Student: The site includes a tryptophan, its big ring set in a helix of the target, a PaaI family thioesterase from Nitratireductor sp. The target's sequence is MKNSLEGAAFKIPDTPMRRWLQFDATEQPDVFRMTFDDRHIGNPFIRALHGGVVGSMVEMSAEMLVRSLAQPGQSVELVSSAIDYIRVTKDVDLFARPALVRQGRRLVFAEVWCWQDSEELPVARGNCTIRIF

The starting minibinder is SYLTERLAVGILLDALFNHYEKAGDEENEEKVDALFDRKEDSDEEPEAWRDRILEKISKDTLARVIKDILANRELPPDVQSYLERLLAKAES

This is the structural model for those sequences.
């Protein structure tokens, strides 16, 4: 798995959603970062990220893991996701680490942990099912 | 403001892109890419932008993809409601 993410930086698609999230790789090959911007705020009173922003971070991070497992010429498709919101988020950067739970021939099951201040104090956890085709 | 719409449409266009890529349908894949590109430059009212999707994407495909999203993905209620309204327009 770690070797698969070794090349992940060249595989981040340049999509409007990726740019809007400000989603990027970090120096750690299995960690992704959303650079915070005010546009990500869903609750302006407490300045918490919109749940859909956190969900998109989970889903995109899982997709990057699965793209790193795919062979050249294959595509990936998010089939399903489920997200647990653990802690109220803040108006700062968001980090995510996807991990392989199970890999079948065409389906990959990934888990994603998200944090802001510390990985030991996660703000969200998600499970994604992704198809390779 | 535009946050709900941006998230919902982003999710939808990504799913449409994958749908057409899986089918090998380059023509419709390019239509979806063009819809992605326009969001960055657009001062369009939300309703006009939504009408552009309905105009350029087959209503049958749009309804199928939206139903798949709603059945399989956990979404915030406001994003879900937006997609449900768009589904209703595609089926009308």
């Amino acid at each position: 798995m770690k070797n698969s993410l070794e090349g992940a930086a060249f595989k981040i698609p340049d999509t409007p959603m990726r740019r809007w999230l400000q989603f990027d790789a970090t120096e750690q090959p299995d960690v992704f970062r959303m650079t915070f911007d005010d546009r990500h705020i869903g609750n302006p009173f407490i300045r918490a990220l919109h749940g859909g922003v956190v969900g998109s971070m989970v889903e995109m991070s899982a997709e990057m893991l699965v793209r790193s497992l795919a062979q050249p010429g294959q595509s990936v498709e998010l089939v399903s996701s489920a997200i647990d919101y653990i802690r109220v988020t803040k108006d700062v950067d968001l980090f995510a680490r996807p991990a392989l739970v199970r890999q079948g021939r065409r389906l990959v099951f990934a888990e994603v942990w998200c944090w802001q201040d510390s990985e030991e104090l996660p703000v969200a956890r998600g499970n994604c099912t992704i198809r390779i085709f | 403001s535009y946050l709900t719409e941006r998230l919902a449409v982003g999710i939808l266009l990504d799913a449409l892109f994958n749908h057409y890529e899986k089918a090998g349908d380059e023509e419709n894949e390019e239509k979806v890419d063009a819809l992605f590109d326009r969001k960055e430059d657009s001062d369009e009212e939300p309703e006009a932008w939504r009408d552009r999707i309905l105009e350029k994407i087959s209503k049958d495909t749009l309804a199928r993809v939206i139903k798949d999203i709603l059945a399989n993905r956990e979404l915030p209620p406001d994003v879900q409601s937006y997609l449900e309204r768009l589904l209703a327009k595609a089926e009308s």

How does it sit?

Tutor: Its first helix lies against that residue, the target's Trp20, while a binder loop runs along a target strand. All structures and outcomes here come from computation, with nothing measured experimentally.

Student: What does Pro76Ser do? This binder loop proline rests on the target's His50, Gly51 and Gly52.

Tutor: Predicted affinity falls, and no reliable binding mode emerges. Proline probably stiffens the loop and covers the flat glycine surface in a way serine cannot. The starting design remains the reference.

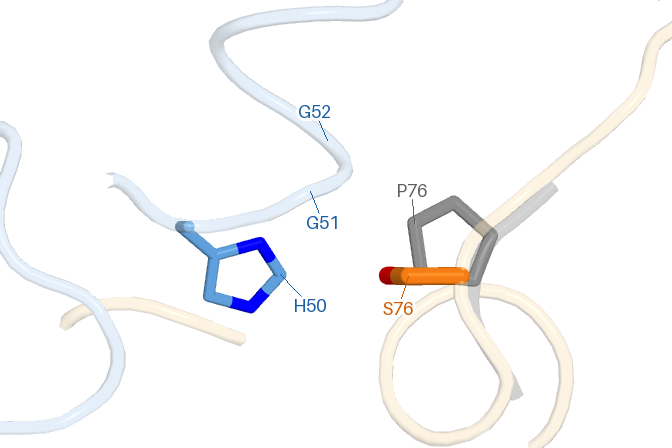
Pro76Ser beside the target's His50, Gly51 and Gly52, with the old side chain gray, the new one orange and target residues blue. Each close-up shows one of several predicted models, with close polar atoms joined by dashes; the description keeps to bonds found in a majority of the models.

Student: And Leu7Met, in the first helix? The leucine contacts the target's Trp20, His50, Gly52 and Val53.

Tutor: Predicted binding is reduced, so leucine stays. The variant's placement is uncertain, but branched leucine may fill this spot better than flexible methionine.

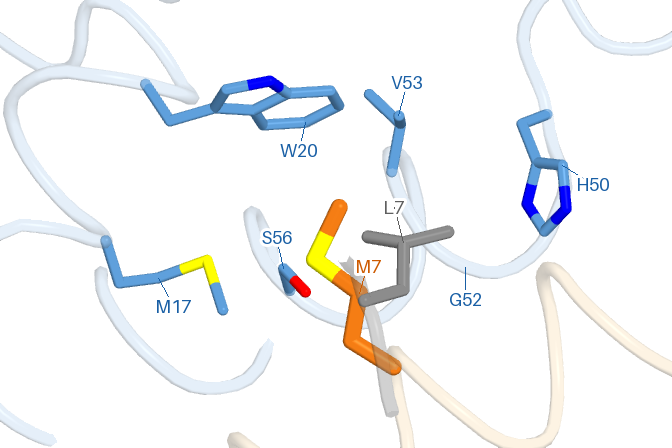
Leu7Met with the target's Met17, Trp20, His50, Gly52, Val53 and Ser56.

Student: What about Leu3Ile + Asp14Thr, in the same helix? Leu3 touches the target's Trp20 and His50, and Asp14 lies near its Glu63.

Tutor: Predicted affinity rises sharply, making this the reference. Ile3 keeps both contacts and adds the target's His40, while Thr14 has no stable partner. Extra packing and relief of charge repulsion could each contribute.

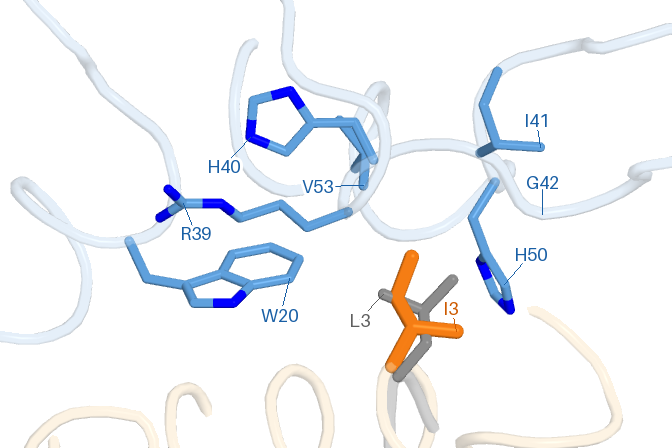
Leu3Ile among target residues including Trp20, His40 and His50.

Student: How does Arg6Lys + Phe36His fare? Arg6 leans on the target's Trp20, and Phe36, in the second helix, on its Pro16.

Tutor: The pair is predicted to weaken binding and is dropped. The binder docks differently, with Lys6 only grazing the target's Gly51, Gly52 and Tyr85, and His36 its Gly42. Losing either ring contact might unseat it.

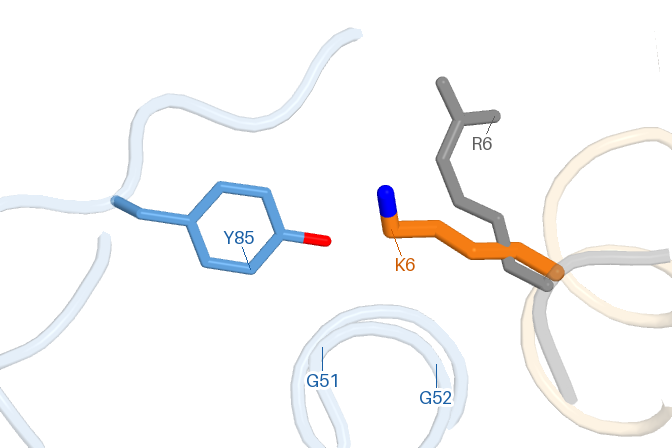
Arg6Lys near the target's Gly51, Gly52 and Tyr85, with the old binder laid onto the new pose.

Student: And Asp78Glu + Val79Ala, in the fifth helix? Asp78 hydrogen-bonds to the target's His50, which Val79 just brushes.

Tutor: Predicted affinity decreases greatly, with no dependable docking, so the reference stands. The longer acid may misplace the hydrogen bond, or alanine may give the helix less support.

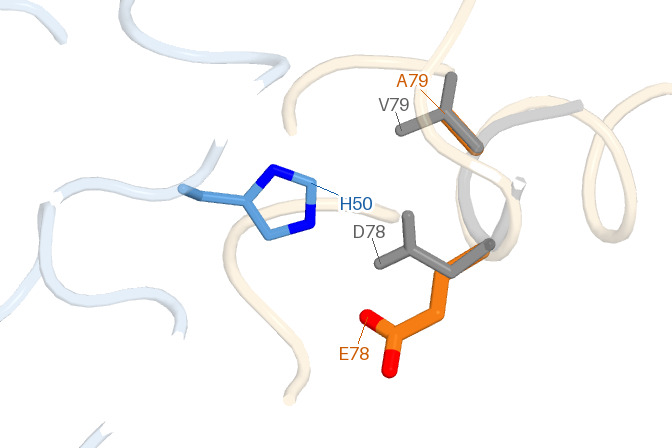
Asp78Glu + Val79Ala near the target's His50, with the variant laid onto the earlier design's pose.

Student: What happens with Gly10Val? This first-helix glycine hardly reaches the target's Met17.

Tutor: Predicted binding is improved, and the change carries forward. Val10 meets the target's Met17 and Trp20, plausibly filling a hydrophobic gap. The binder shifts: Leu13 reaches the target's Pro16, and Thr14 contacts Met17 and hydrogen-bonds to its backbone. Meanwhile, binder residues Arg6, Leu7 and Asn18 lose touch with Trp20, Val53 and Glu77, respectively.

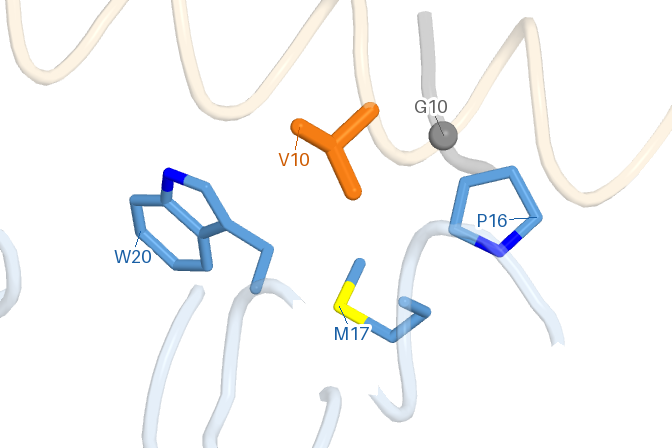
Gly10Val with the target's Pro16, Met17 and Trp20.

Student: And Lys59Arg, in the fourth helix, where the lysine has no lasting target contact?

Tutor: Predicted binding is essentially unchanged, so lysine stays. Arginine keeps the charge and finds no partner either.

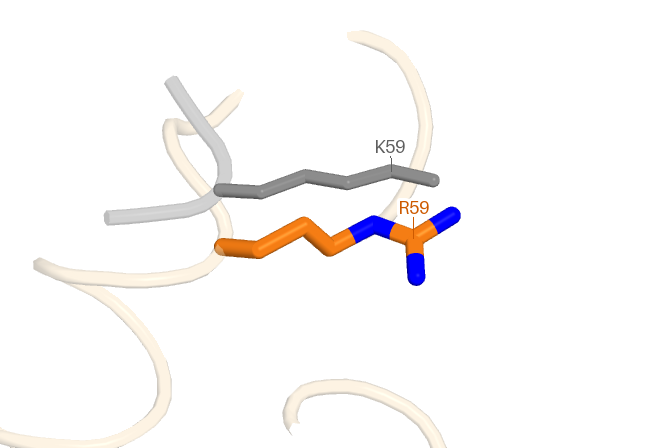
Lys59Arg, with no target residue close enough to draw.

Student: What of Phe17Gln? That first-helix ring lies on the target's Thr15 and Pro16.

Tutor: Predicted affinity holds about level, and the reference keeps phenylalanine. Glutamine loses Thr15 but still covers Pro16, suggesting that an aromatic ring is optional here.

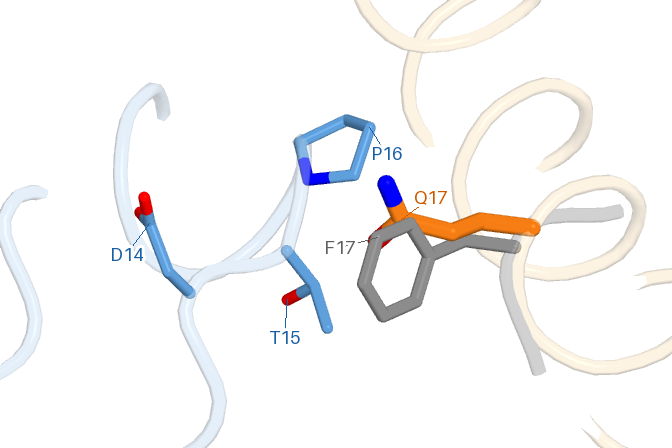
Phe17Gln with the target's Asp14, Thr15 and Pro16.

Student: How about Lys56Ser + Glu74Tyr? Lys56, in the third helix, has no regular target contact, and the loop's Glu74 now only skims the target's Ser81, Ala82 and Ile83.

Tutor: This variant is predicted to stabilize the complex and becomes the reference. Tyr74 makes a backbone hydrogen bond to the target's Ser81 and lies against its Ile83 and Tyr85. That greasy strand surface plausibly suits a ring. Ser56 remains without a partner, though its share isn't isolated.

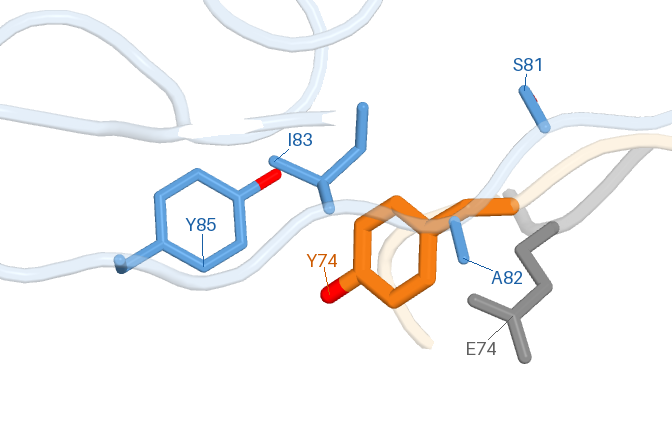
Glu74Tyr with the target's Ser81, Ala82, Ile83 and Tyr85.

Student: And Phe36Trp + Arg73Met? Phe36 now touches the target's Pro16, Arg19 and Trp20. Arg73, in the loop, forms a salt bridge with its Glu59 and rests on its Leu78.

Tutor: Predicted affinity drops steeply, and neither is kept. Trp36 retains the same neighbors, but Met73 makes only glancing contact with the target's Glu59, Leu78 and Ser81. Although Tyr74 gains a backbone hydrogen bond to Glu59, the lost salt bridge is a likely cost. Tryptophan's bulk could also contribute.

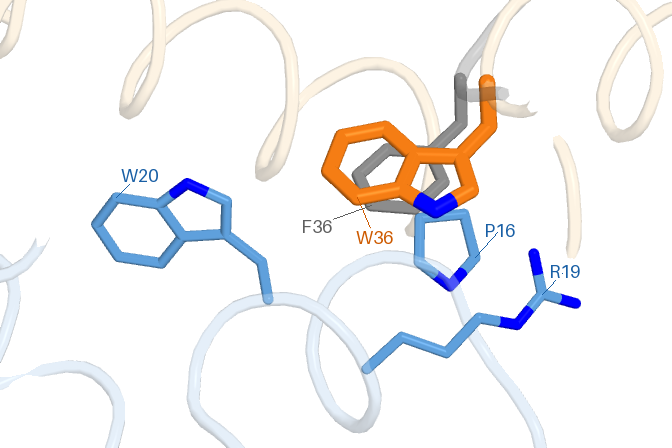
Phe36Trp with the target's Pro16, Arg19 and Trp20.

Student: What does Asp33Trp do? This second-helix aspartate forms a salt bridge with the target's Arg19.

Tutor: It is predicted to strengthen binding, giving a new reference. Trp33 spreads across the target's Asp14, Thr15, Pro16 and Arg19. Broad packing apparently outweighs the charge pair, which may be worth little if exposed to water.

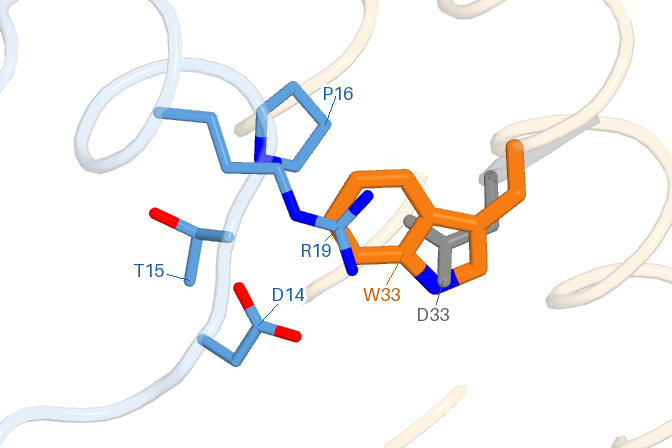
Asp33Trp with the target's Asp14, Thr15, Pro16 and Arg19.

Student: And Trp33Tyr + Arg73Lys? Trp33 covers that patch, while Arg73 holds the target's Glu59 and Leu78.

Tutor: Predicted affinity decreases, so both are set aside. Tyr33 hydrogen-bonds to the target's Asp14 and Arg19 but loses Thr15. Lys73 keeps the salt bridge but loses Leu78, and Ile3 picks up the target's His40. Reduced packing at either changed position may outweigh the gains.

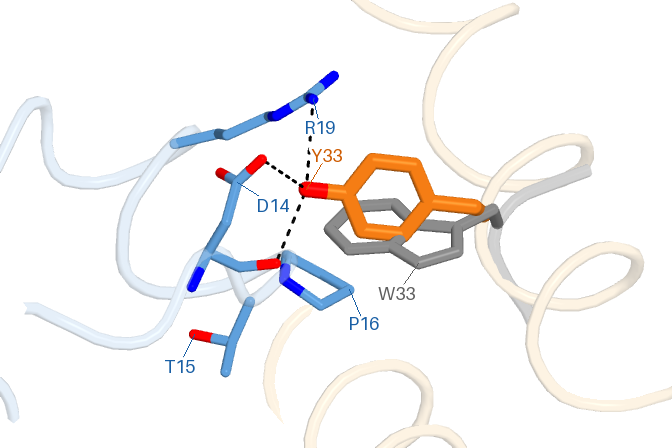
Trp33Tyr with the target's Asp14, Thr15, Pro16 and Arg19.

Student: What about Val10Arg? The valine now nestles among the target's Pro16, Met17 and Trp20.

Tutor: It is predicted to destabilize the complex severely, and valine stays. No trustworthy arrangement appears, presumably because a long, charged side chain fits poorly in this nonpolar hollow.

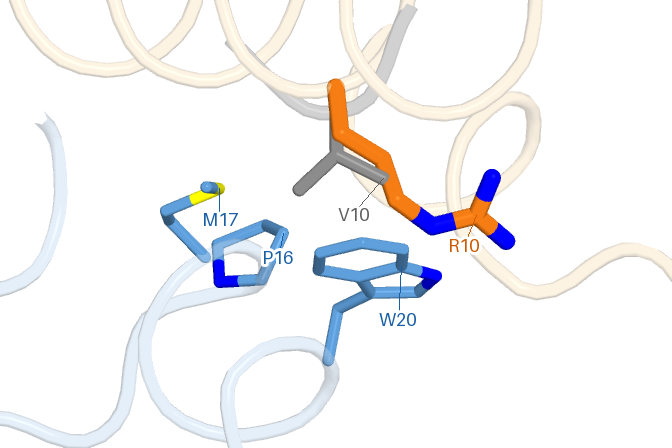
Val10Arg with the target's Pro16, Met17 and Trp20.

Student: And Tyr74Met + Val79Leu? Tyr74 engages the target's Ser81, Ile83 and Tyr85, while Val79 brushes its His50.

Tutor: Predicted binding is about the same, so the reference stands. Met74 bonds backbone to backbone with the target's Ser81 and contacts its Ala82 and Ile83, while Leu79 grazes its His50 and Gly52. Binder residues Ile3, Thr4 and Asn72 gain contacts with Ile41, His50 and Ser81, respectively. Methionine seems tolerated, though these gains may mask a cost.

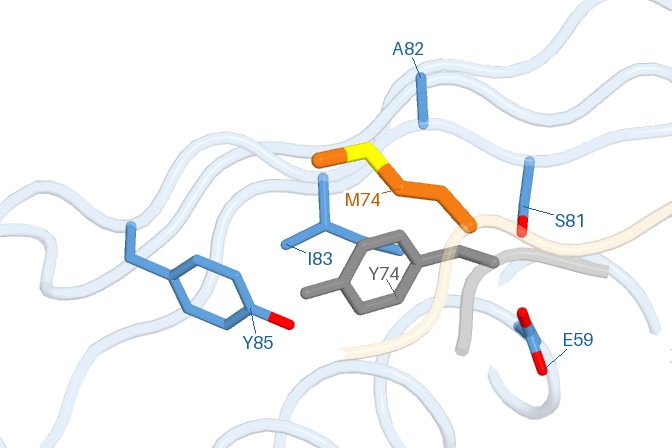
Tyr74Met with the target's Glu59, Ser81, Ala82, Ile83 and Tyr85.

Student: How does Val10Phe + Trp33Tyr fare? Val10 meets the target's Pro16, Met17 and Trp20, and Trp33 spans its Asp14, Thr15, Pro16 and Arg19.

Tutor: Predicted affinity falls a long way, and the pair is discarded. Phe10 keeps valine's neighbors, but Tyr33 only skims Pro16. The first helix trades contacts: Arg6 regains Trp20, for instance, while Leu13 leaves Pro16 and Thr14 loses its hydrogen bond. Phenylalanine may wedge the helix away, though tyrosine could share the blame.

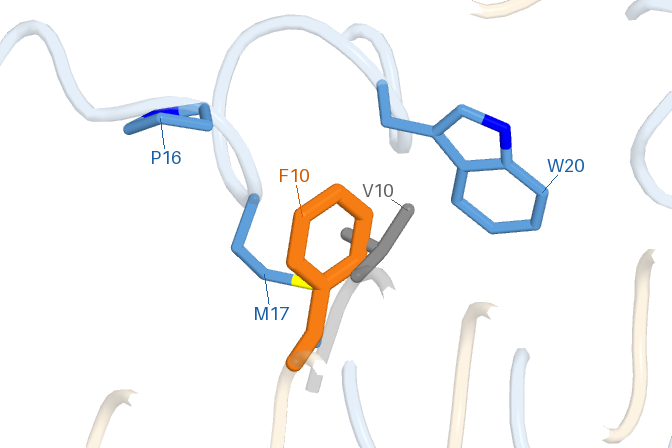
Val10Phe with the target's Pro16, Met17 and Trp20.

Student: And Thr14Val? The binder's threonine touches the target's Met17 and hydrogen-bonds to its backbone.

Tutor: Predicted binding is greatly reduced, with no convincing placement, so threonine stays. Valine is similar in shape but lacks the hydroxyl, which suggests that the hydrogen bond matters.

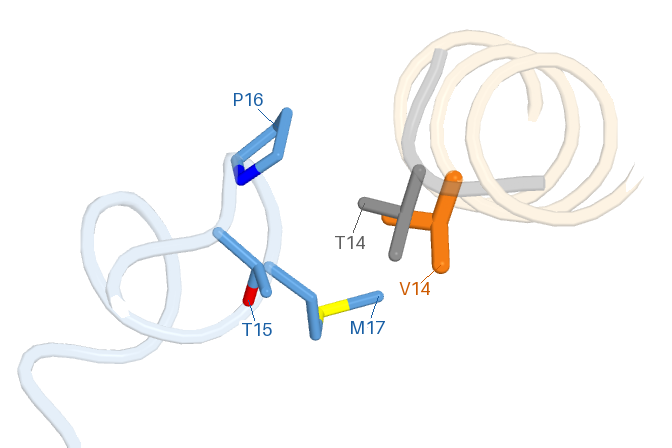
Thr14Val with the target's Thr15, Pro16 and Met17.

Student: Which design comes out best overall?

Tutor: The one carrying Leu3Ile + Gly10Val + Asp14Thr + Asp33Trp + Lys56Ser + Glu74Tyr. Its predicted affinity is far above the starting design's, and its interface is modelled with confidence. Its sequence is SYITERLAVVILLTALFNHYEKAGDEENEEKVWALFDRKEDSDEEPEAWRDRILESISKDTLARVIKDILANRYLPPDVQSYLERLLAKAES

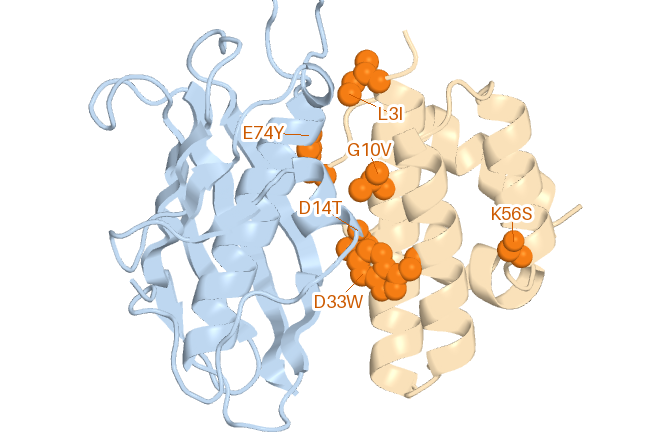
The whole final complex, with the target pale blue, the binder pale orange and side chains that differ from the start as orange spheres.

Student: So what does this target want from a binder?

Tutor: The predictions favor branched hydrophobic side chains along the first helix: Ile3 and Leu7 against the target's Trp20 and His50, and compact Val10 among its Pro16, Met17 and Trp20. Beside them, binder position 14 suits a small hydroxyl group that can reach the backbone of the target's Met17. On the second helix, Trp33 and Phe36 supply rings around the target's Pro16 and Arg19.

In and after the binder's loop, the predictions favor Arg73 paired with the target's Glu59, tyrosine or perhaps methionine at 74 along the strand, Pro76 over the target's His50 and Gly52, and Asp78 bonded to that histidine. The support for Ile3, Phe36, Arg73, Tyr74 and Asp78 comes from paired changes, so it is less certain.

Binder positions 17 and 59 look tolerant. The predictions argue against arginine or, less clearly, a large ring at 10, losing the hydroxyl at 14 or the positive charge at 73, and putting more flexible residues in place of Leu7 or Pro76.